The target is a YdhG-like domain-containing protein.

Target sequence: MGSRKSPSAGSVADYIAGLSPRLRGDVEALRCAILASADDIGEEIKWNAPSFYTGEHFATMRLNGKVPLQLILHLGAKKSSIAHDSIEDPQRLLQWLGPDRACISFRSPGAVAKQVAPVQHIVRQWVHHVPARAAG

Starting binder: MSSLEEEYKKDILKLAKKFNIDEKNAINGIMGVLITHDSEDIPEILKIFSEGKNLEDMEKRIDEVENLPSEAEKEELKEILKDFFEKLQ

Structure prediction before any mutation:
Amino acid sequence: MGSRKSPSAGSVADYIAGLSPRLRGDVEALRCAILASADDIGEEIKWNAPSFYTGEHFATMRLNGKVPLQLILHLGAKKSSIAHDSIEDPQRLLQWLGPDRACISFRSPGAVAKQVAPVQHIVRQWVHHVPARAAG
Amino acid sequence: MSSLEEEYKKDILKLAKKFNIDEKNAINGIMGVLITHDSEDIPEILKIFSEGKNLEDMEKRIDEVENLPSEAEKEELKEILKDFFEKLQ
């Protein structure tokens, strides 16, 4: 018996179903790319957007920003930092927002599909830097 | 819960009380604004929220910020605030 919410197709799926048809494709592509990047990545709506976790939340989508779709990468529950050069990012997709956050921006329709591999490369590395869960 | 949420929780809850907004909705909406901005800009954004009397006043204060986000980012923040307050009505 699971006591915590599994990724709910209804919650994230409802969010995606409510998007314009134009945005829905890119958001679904990004969702699928993230979930496929590592084992046991979960999803839920947090902060009014699709969010992803491996225990701690590490990624959150943002629509309605300065571009149609962004992925915000962050480090979970405790303040921490990540050396920017510890993430291999040869296509320079990351814009660092601070010591513990970066974003990837998808500026046009179809941009996610063209960048799946480098996005997944970043997500796989990022997950290894997410702080350990509280002991227990 | 992320470290960013814990860091700003007291400020967010003060805003929720000020505008008679449900605490969960305020956390969700305001965190959605904050996570997209440089850490250096977050204190000024929170100051605009805390000192603004209403949406119109906050938009005016955003326009008056000289050393923070570009004009495009100012318009983006205003749109986010409008959407946030419309969903709470």
């Amino acid at each position: 018996m699971g006591s915590r919410k599994s990724p709910s197709a209804g919650s994230v799926a409802d969010y995606i179903a409510g998007l314009s048809p134009r945005l829905r494709g890119d958001v679904e592509a990004l969702r699928c790319a993230i979930l496929a990047s590592a084992d046991d990545i979960g999803e839920e709506i947090k902060w009014n957007a699709p969010s992803f976790y491996t225990g701690e939340h590490f990624a959150t989508m943002r629509l309605n920003g300065k571009v149609p779709l962004q992925l915000i990468l962050h480090l979970g529950a405790k303040k921490s930092s990540i050396a920017h050069d510890s993430i291999e990012d040869p296509q320079r997709l990351l814009q660092w927002l601070g010591p513990d956050r970066a974003c990837i921006s998808f500026r046009s329709p179809g941009a996610v599909a063209k960048q799946v591999a480098p996005v997944q490369h970043i997500v796989r590395q990022w997950v290894h830097h997410v702080p350990a869960r509280a002991a227990g | 819960m992320s470290s960013l949420e814990e860091e700003y929780k007291k400020d967010i809850l003060k805003l929720a009380k000020k505008f008679n907004i449900d605490e969960k909705n305020a956390i969700n909406g305001i965190m959605g604004v904050l996570i997209t901005h440089d850490s250096e800009d977050i204190p000024e954004i929170l100051k605009i929220f805390s000192e603004g009397k209403n949406l119109e006043d906050m938009e005016k204060r955003i326009d008056e910020v000289e050393n923070l986000p570009s004009e495009a980012e100012k318009e983006e923040l205003k749109e986010i605030l409008k959407d946030f307050f419309e969903k709470l009505q």

Every structure and every change in binding here is a computational prediction, with no measurement to confirm it.

## Positions 33 and 80

We begin by changing the binder's V to A at position 33 and I to V at position 80. Predicted affinity is essentially unchanged. V33 only grazes the target's R62, and alanine has no lasting contact. I80 brushes the target's R62 and N64, while valine brushes only R62. There is apparently little to lose, and the starting design remains our parent.

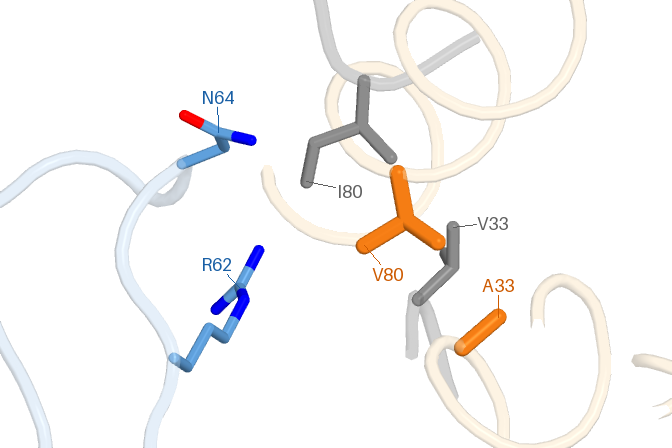
I to V at position 80 and V to A at position 33 near target R62 and N64, with old side chains gray, new ones orange and target residues blue. These views use one predicted model apiece and draw its polar contacts as dashes; a bond that most other predictions lack is treated as absent in the text.

## Positions 4 and 28

Now take L to E at position 4 with N to S at position 28. Predicted affinity decreases. In the parent, L4 lightly touches target R101 and N28 rests against target W47. The mutant cannot be placed reliably, so we can only guess that the shorter serine gives up useful packing.

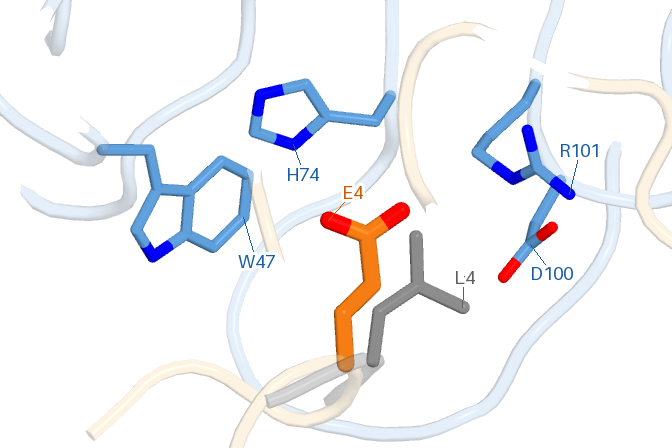
L to E at position 4, overlaid on the parent's pose, with target W47, H74, D100 and R101.

## Positions 32 and 76

With G to W at position 32 and E to N at position 76, the predicted effect is negative. The parent's G32 backbone hydrogen-bonds to target R62, and E76 lies against target G65 and K66, bonding to the latter's backbone. Without a trustworthy model of the mutant complex, we cannot say which replacement costs us.

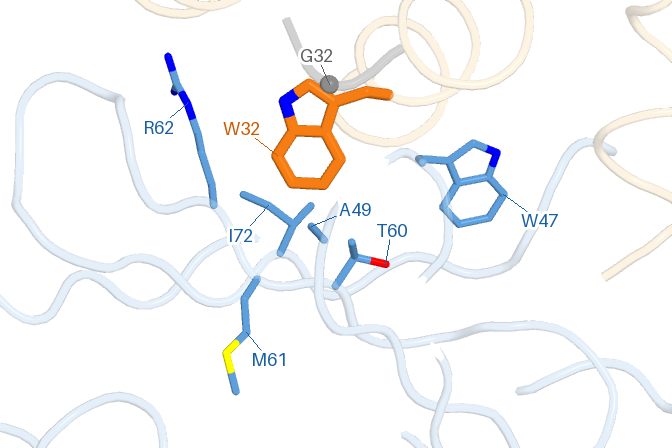
G to W at position 32, with target W47, T60, R62 and I72.

## Positions 38 and 80

Next come D to S at position 38 and I to Q at position 80. Predicted affinity is much higher. Q80 settles against target R62, which isoleucine only brushed. Position 38 stays in light contact, but now along the target's L97 to R101 stretch. The binder shifts: its S3 gains hydrogen bonds to target E56 and its S39 to target D100, while some packing on target A77 and G65 goes.

Perhaps removing a negative charge eases the approach to D100, and polar glutamine suits the arginine. We cannot divide the credit, and both replacements go forward in the new parent.

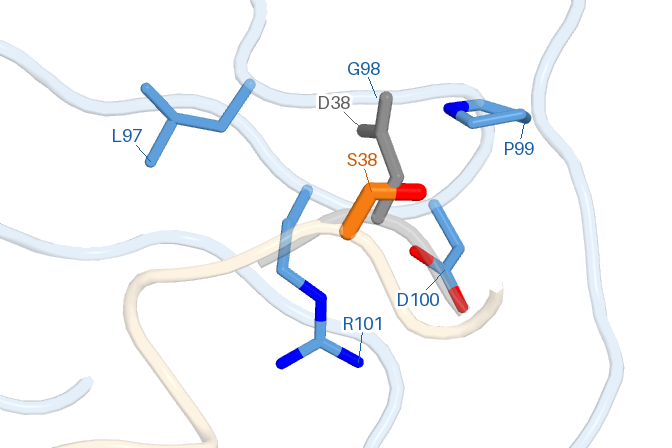
D to S at position 38 beside target L97 through R101, with the old binder overlaid on the new pose.

## Positions 6 and 7

Replacing E with Y at position 6 and E with D at position 7 is predicted to destabilize the complex. Neither glutamate has a steady partner on the target, nor does the tyrosine. D7 forms a salt bridge with target K78, but the binder's S3 loses its backbone hydrogen bond to target E56, which may be a poor trade.

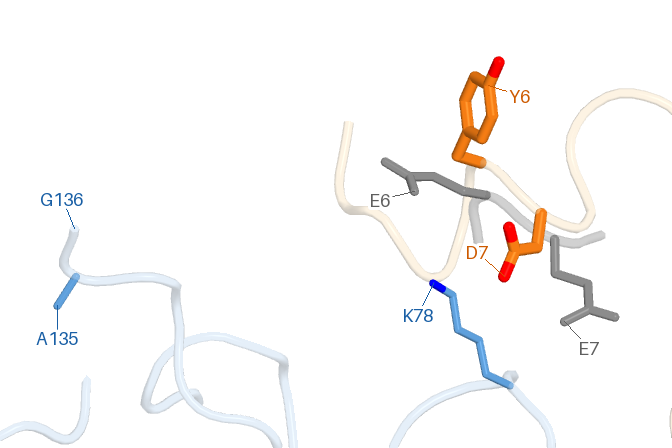
E to D at position 7 and E to Y at position 6, with target K78, A135 and G136.

## Positions 31 and 35

What about M to W at position 31 and I to L at position 35? Predicted affinity decreases sharply. Both positions still press against target W47, and they add target A77 and H74, respectively. But look at the binder's N-terminus: S2 leaves W47, and S3 loses its hydrogen bonds to target E56. Reshaping this hydrophobic patch may dislodge the neighboring contacts.

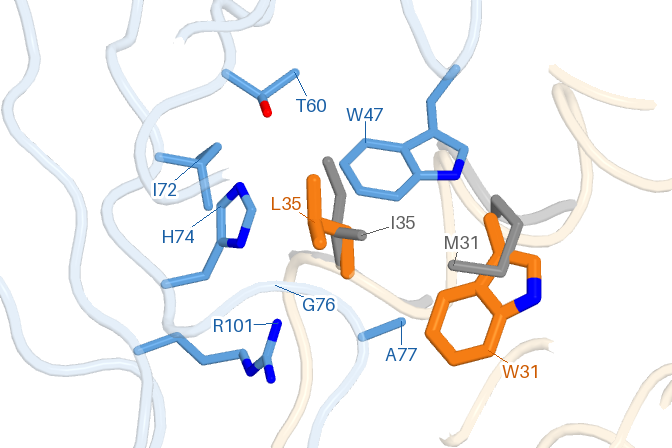
I to L at position 35 and M to W at position 31, with target W47, T60, H74 and A77.

## Positions 27 and 80

This mutant carries I to M at position 27 and Q to D at position 80, and its predicted affinity is lower. Either residue at 27 just skims target W47. D80 turns glutamine's packing with target R62 into a salt bridge, while the binder's T36 comes away from target I72. An exposed charge pair may not repay the lost packing.

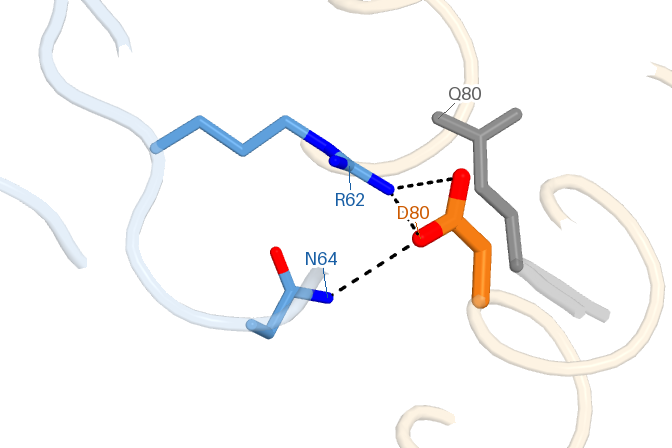
Q to D at position 80, with target R62 and N64.

## Positions 4 and 76

For L to A at position 4 with E to K at position 76, the predicted effect is negative. Alanine keeps leucine's contacts with target G76 and A77. The likelier culprit is the charge reversal: this parent's E76 forms a salt bridge with target R62, whereas lysine merely grazes target L97. A new bridge from binder E79 to target K66 does not appear to compensate.

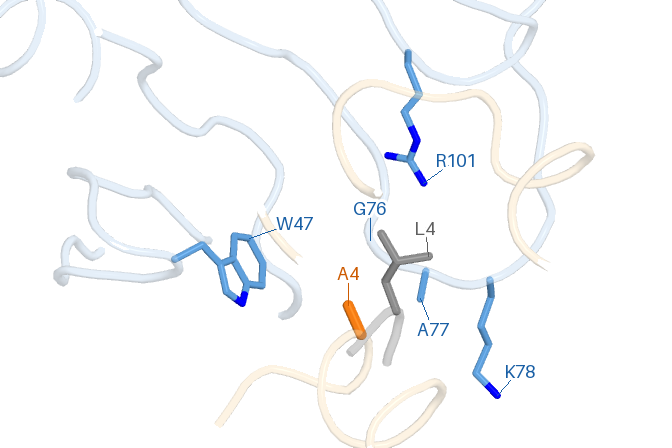
L to A at position 4, with target W47, G76 and A77.

## Positions 40 and 76

Here we have E to A at position 40 and E to Y at position 76. Predicted affinity is far lower. Alanine gives up E40's packing against target P99, and tyrosine reduces the salt bridge with target R62 to a glancing contact. Both losses could matter, even though the binder's I35 picks up target H74.

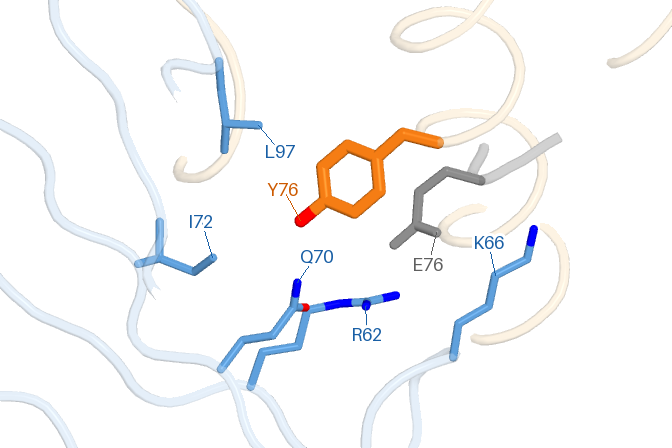
E to Y at position 76, with target R62, K66 and Q70.

## Positions 28 and 36

Changing N to D at position 28 and T to M at position 36 leaves predicted affinity about where it was. The contacts agree: position 28 still lies against target W47 and N48, and position 36 against target R62 and I72. We keep the parent.

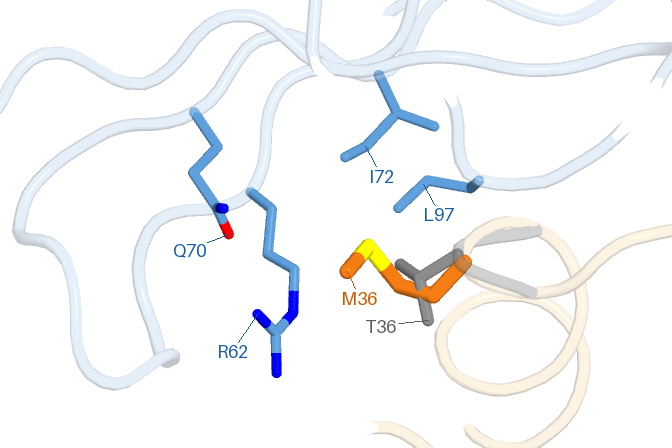
T to M at position 36, with target R62, Q70, I72 and L97.

## Asparagine at positions 3 and 38

Now put in S to N at both position 3 and position 38. Predicted affinity decreases. N3 keeps serine's hydrogen bonds to target E56 and adds packing there. N38 goes beyond serine's light touch, resting on target P99 and bonding to D100. These look like gains, so the contacts do not explain the result.

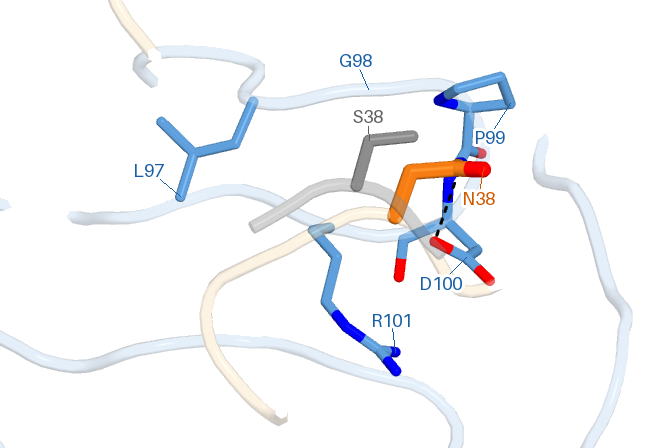
S to N at position 38, with target L97 through R101.

## Positions 29 and 80

Together, G to L at position 29 and Q to W at position 80 are predicted to destabilize the complex greatly. The parent's G29 sits just within reach of target N48, and its Q80 leans on target R62. Both replacements add bulk, so crowding is plausible, but there is no dependable pose to check that against.

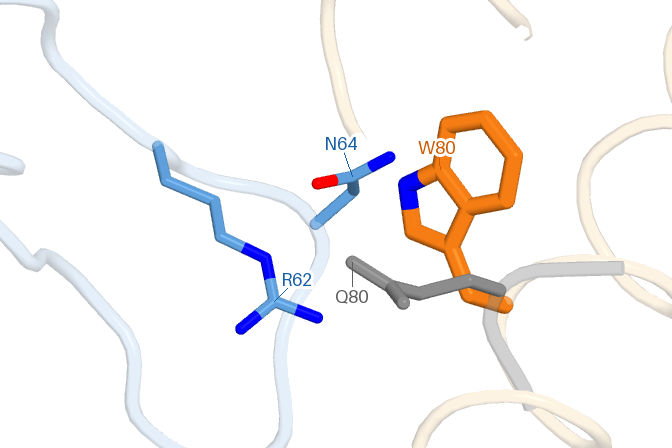
Q to W at position 80, overlaid on the parent's pose, with target R62 and N64.

## Positions 37 and 39

Consider H to Y at position 37 with S to D at position 39. Predicted affinity is lower. The backbone bond from position 37 to target R101 survives. D39 gains a salt bridge with R101 and a backbone bond with target L97, but puts a negative charge beside target D100, serine's former hydrogen-bond partner. That repulsion may drive the accompanying shift, which breaks the links from binder S3 and E5 to target E56 and K46.

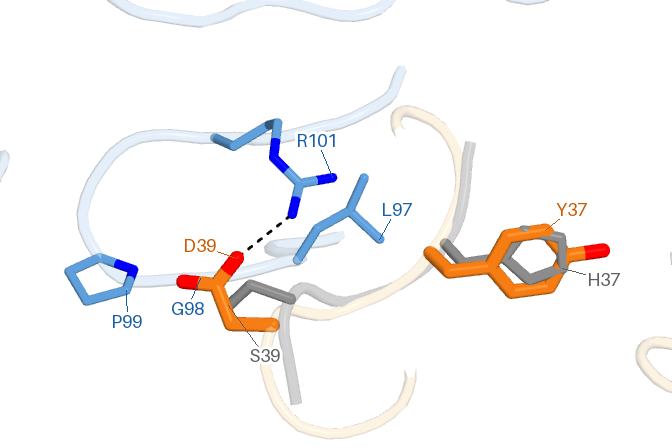
S to D at position 39 and H to Y at position 37 near target L97 and R101, with the old binder overlaid on the new pose.

## Arginine at position 3, tryptophan at 38

With S to R at position 3 and S to W at position 38, the predicted effect is strongly negative. R3 exchanges serine's hydrogen bonds to target E56 for a salt bridge and packing. W38 lies against target L97 and G98, which serine hardly reached. Small residues may fit these places better, though the contacts show no clear cause.

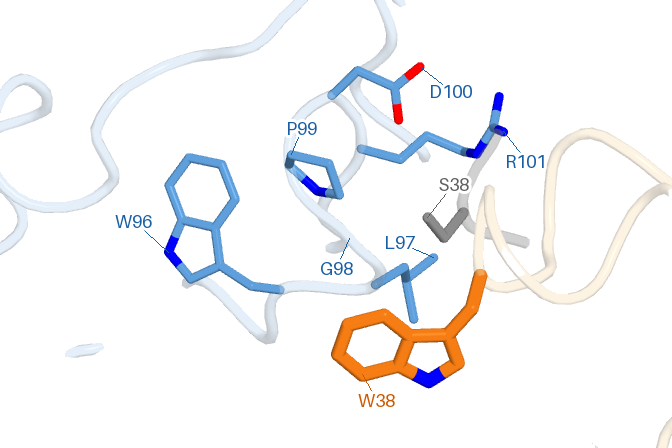
S to W at position 38, with target W96 through R101.

## Positions 38 and 52

We move to S to V at position 38 and G to K at position 52. Predicted affinity decreases substantially. Valine makes firmer contact with target L97 than serine does, and position 52 has no steady target contact either way. Both sit in binder loops, where adding a branched side chain or losing glycine could strain the backbone, but that is conjecture.

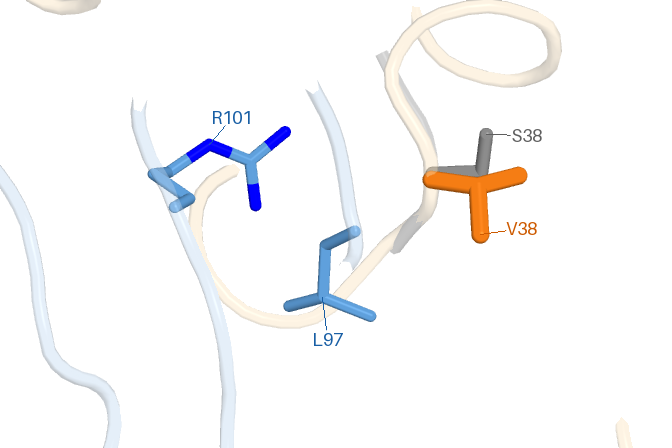
S to V at position 38 near target L97 and R101, with the old binder overlaid on the new pose.

## Positions 5 and 28

The mutant with E to Y at position 5 and N to I at position 28 has much lower predicted affinity. The parent's E5 forms a salt bridge with target K46 and a hydrogen bond to W47, while its N28 nestles against target W47 and N48. Tyrosine cannot supply that negative charge, which may contribute, although the mutant's placement is uncertain.

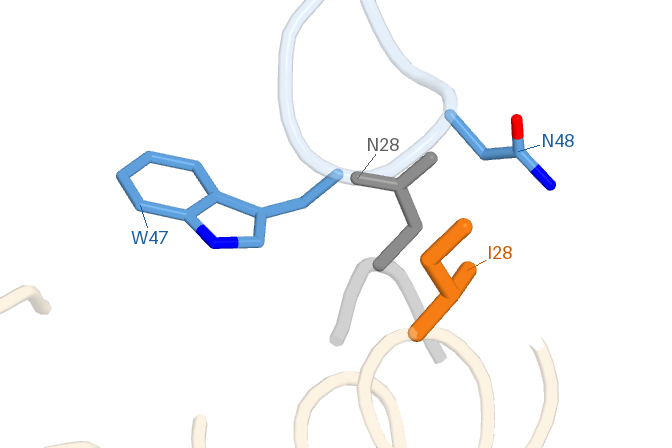
N to I at position 28, with target W47 and N48.

## Positions 1 and 28

Now take M to I at position 1 with N to D at position 28. Predicted affinity increases. Position 1 trades a faint contact with target K46 for faint ones with target E44, G55, E56 and H57. D28 rests on target W47 and N48 just as asparagine does, so the contacts offer little explanation. D28 appeared earlier in a neutral pair, which hints at isoleucine without isolating it. Both replacements enter the parent.

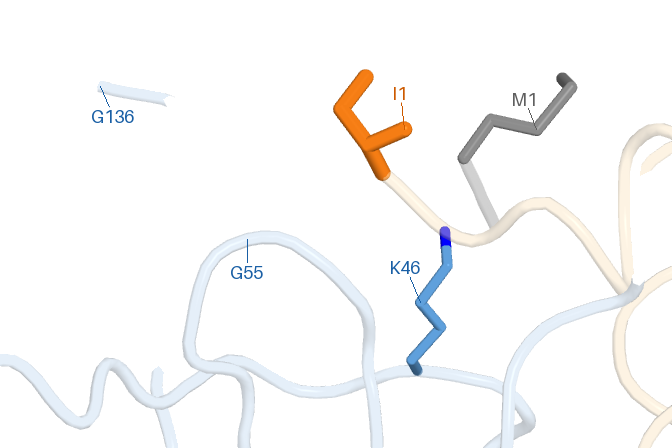
M to I at position 1, with target K46, G55 and G136.

## Positions 32 and 35

What about G to W at position 32 and I to W at position 35? The predicted effect is roughly neutral. Where glycine only grazed target W47, W32 lies against target R62 and G65 and bonds to the L63 backbone. W35 keeps target W47 and T60 and adds I72, H74 and R101. But the binder shifts, and its S3 swaps hydrogen bonds with target E56 and A77 for a backbone bond with G76. Gains and losses may cancel, and the parent stays.

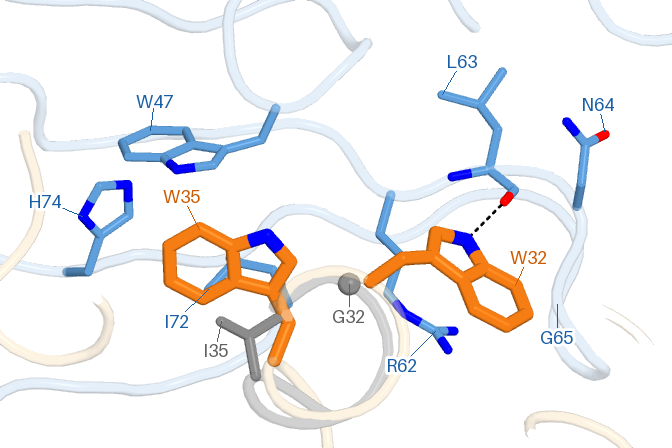
I to W at position 35 and G to W at position 32 near target W47, R62, I72 and H74, with the old binder overlaid on the new pose.

## What the target asks of a binder

The best design overall is: ISSLEEEYKKDILKLAKKFNIDEKNAIDGIMGVLITHSSEDIPEILKIFSEGKNLEDMEKRIDEVENLPSEAEKEELKEQLKDFFEKLQ

It carries M to I at position 1, N to D at position 28, D to S at position 38 and I to Q at position 80, and its predicted affinity is much higher than the starting binder's.

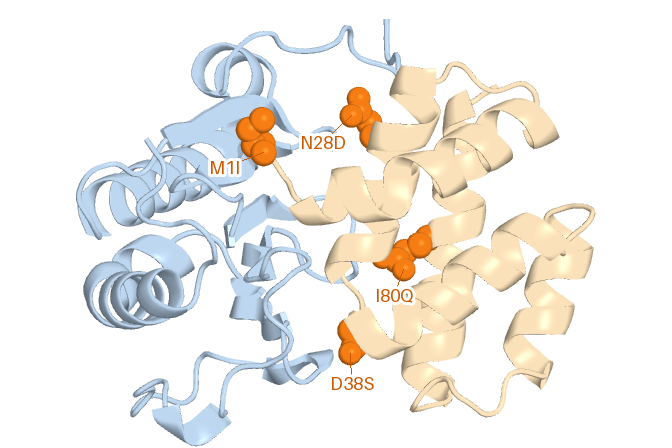
The whole final complex, with the target pale blue, the binder pale orange and side chains that differ from the start as orange spheres.

So what do the predictions favor? Replacements come in pairs, so our reading of any one position is an inference. Around the target's W47, the models favor packing from binder S2, D28, M31 and I35, with an acidic E5 that also reaches target K46. Small hydroxyl side chains suit binder positions 3 and 39, which hydrogen-bond to target E56 and D100. Across from target R62, they favor glutamate at 76, with glutamine at 80. Binder T36 against target I72, the binder's H37 backbone bonded to target R101, and binder E40 against target P99 extend the interface.

The predictions also favor keeping serine at 38, and they argue against removing the acids at 5 and 76 or placing one beside target D100. Above all, added bulk or a new salt bridge is no guarantee of higher predicted affinity, especially when existing contacts are lost along the way.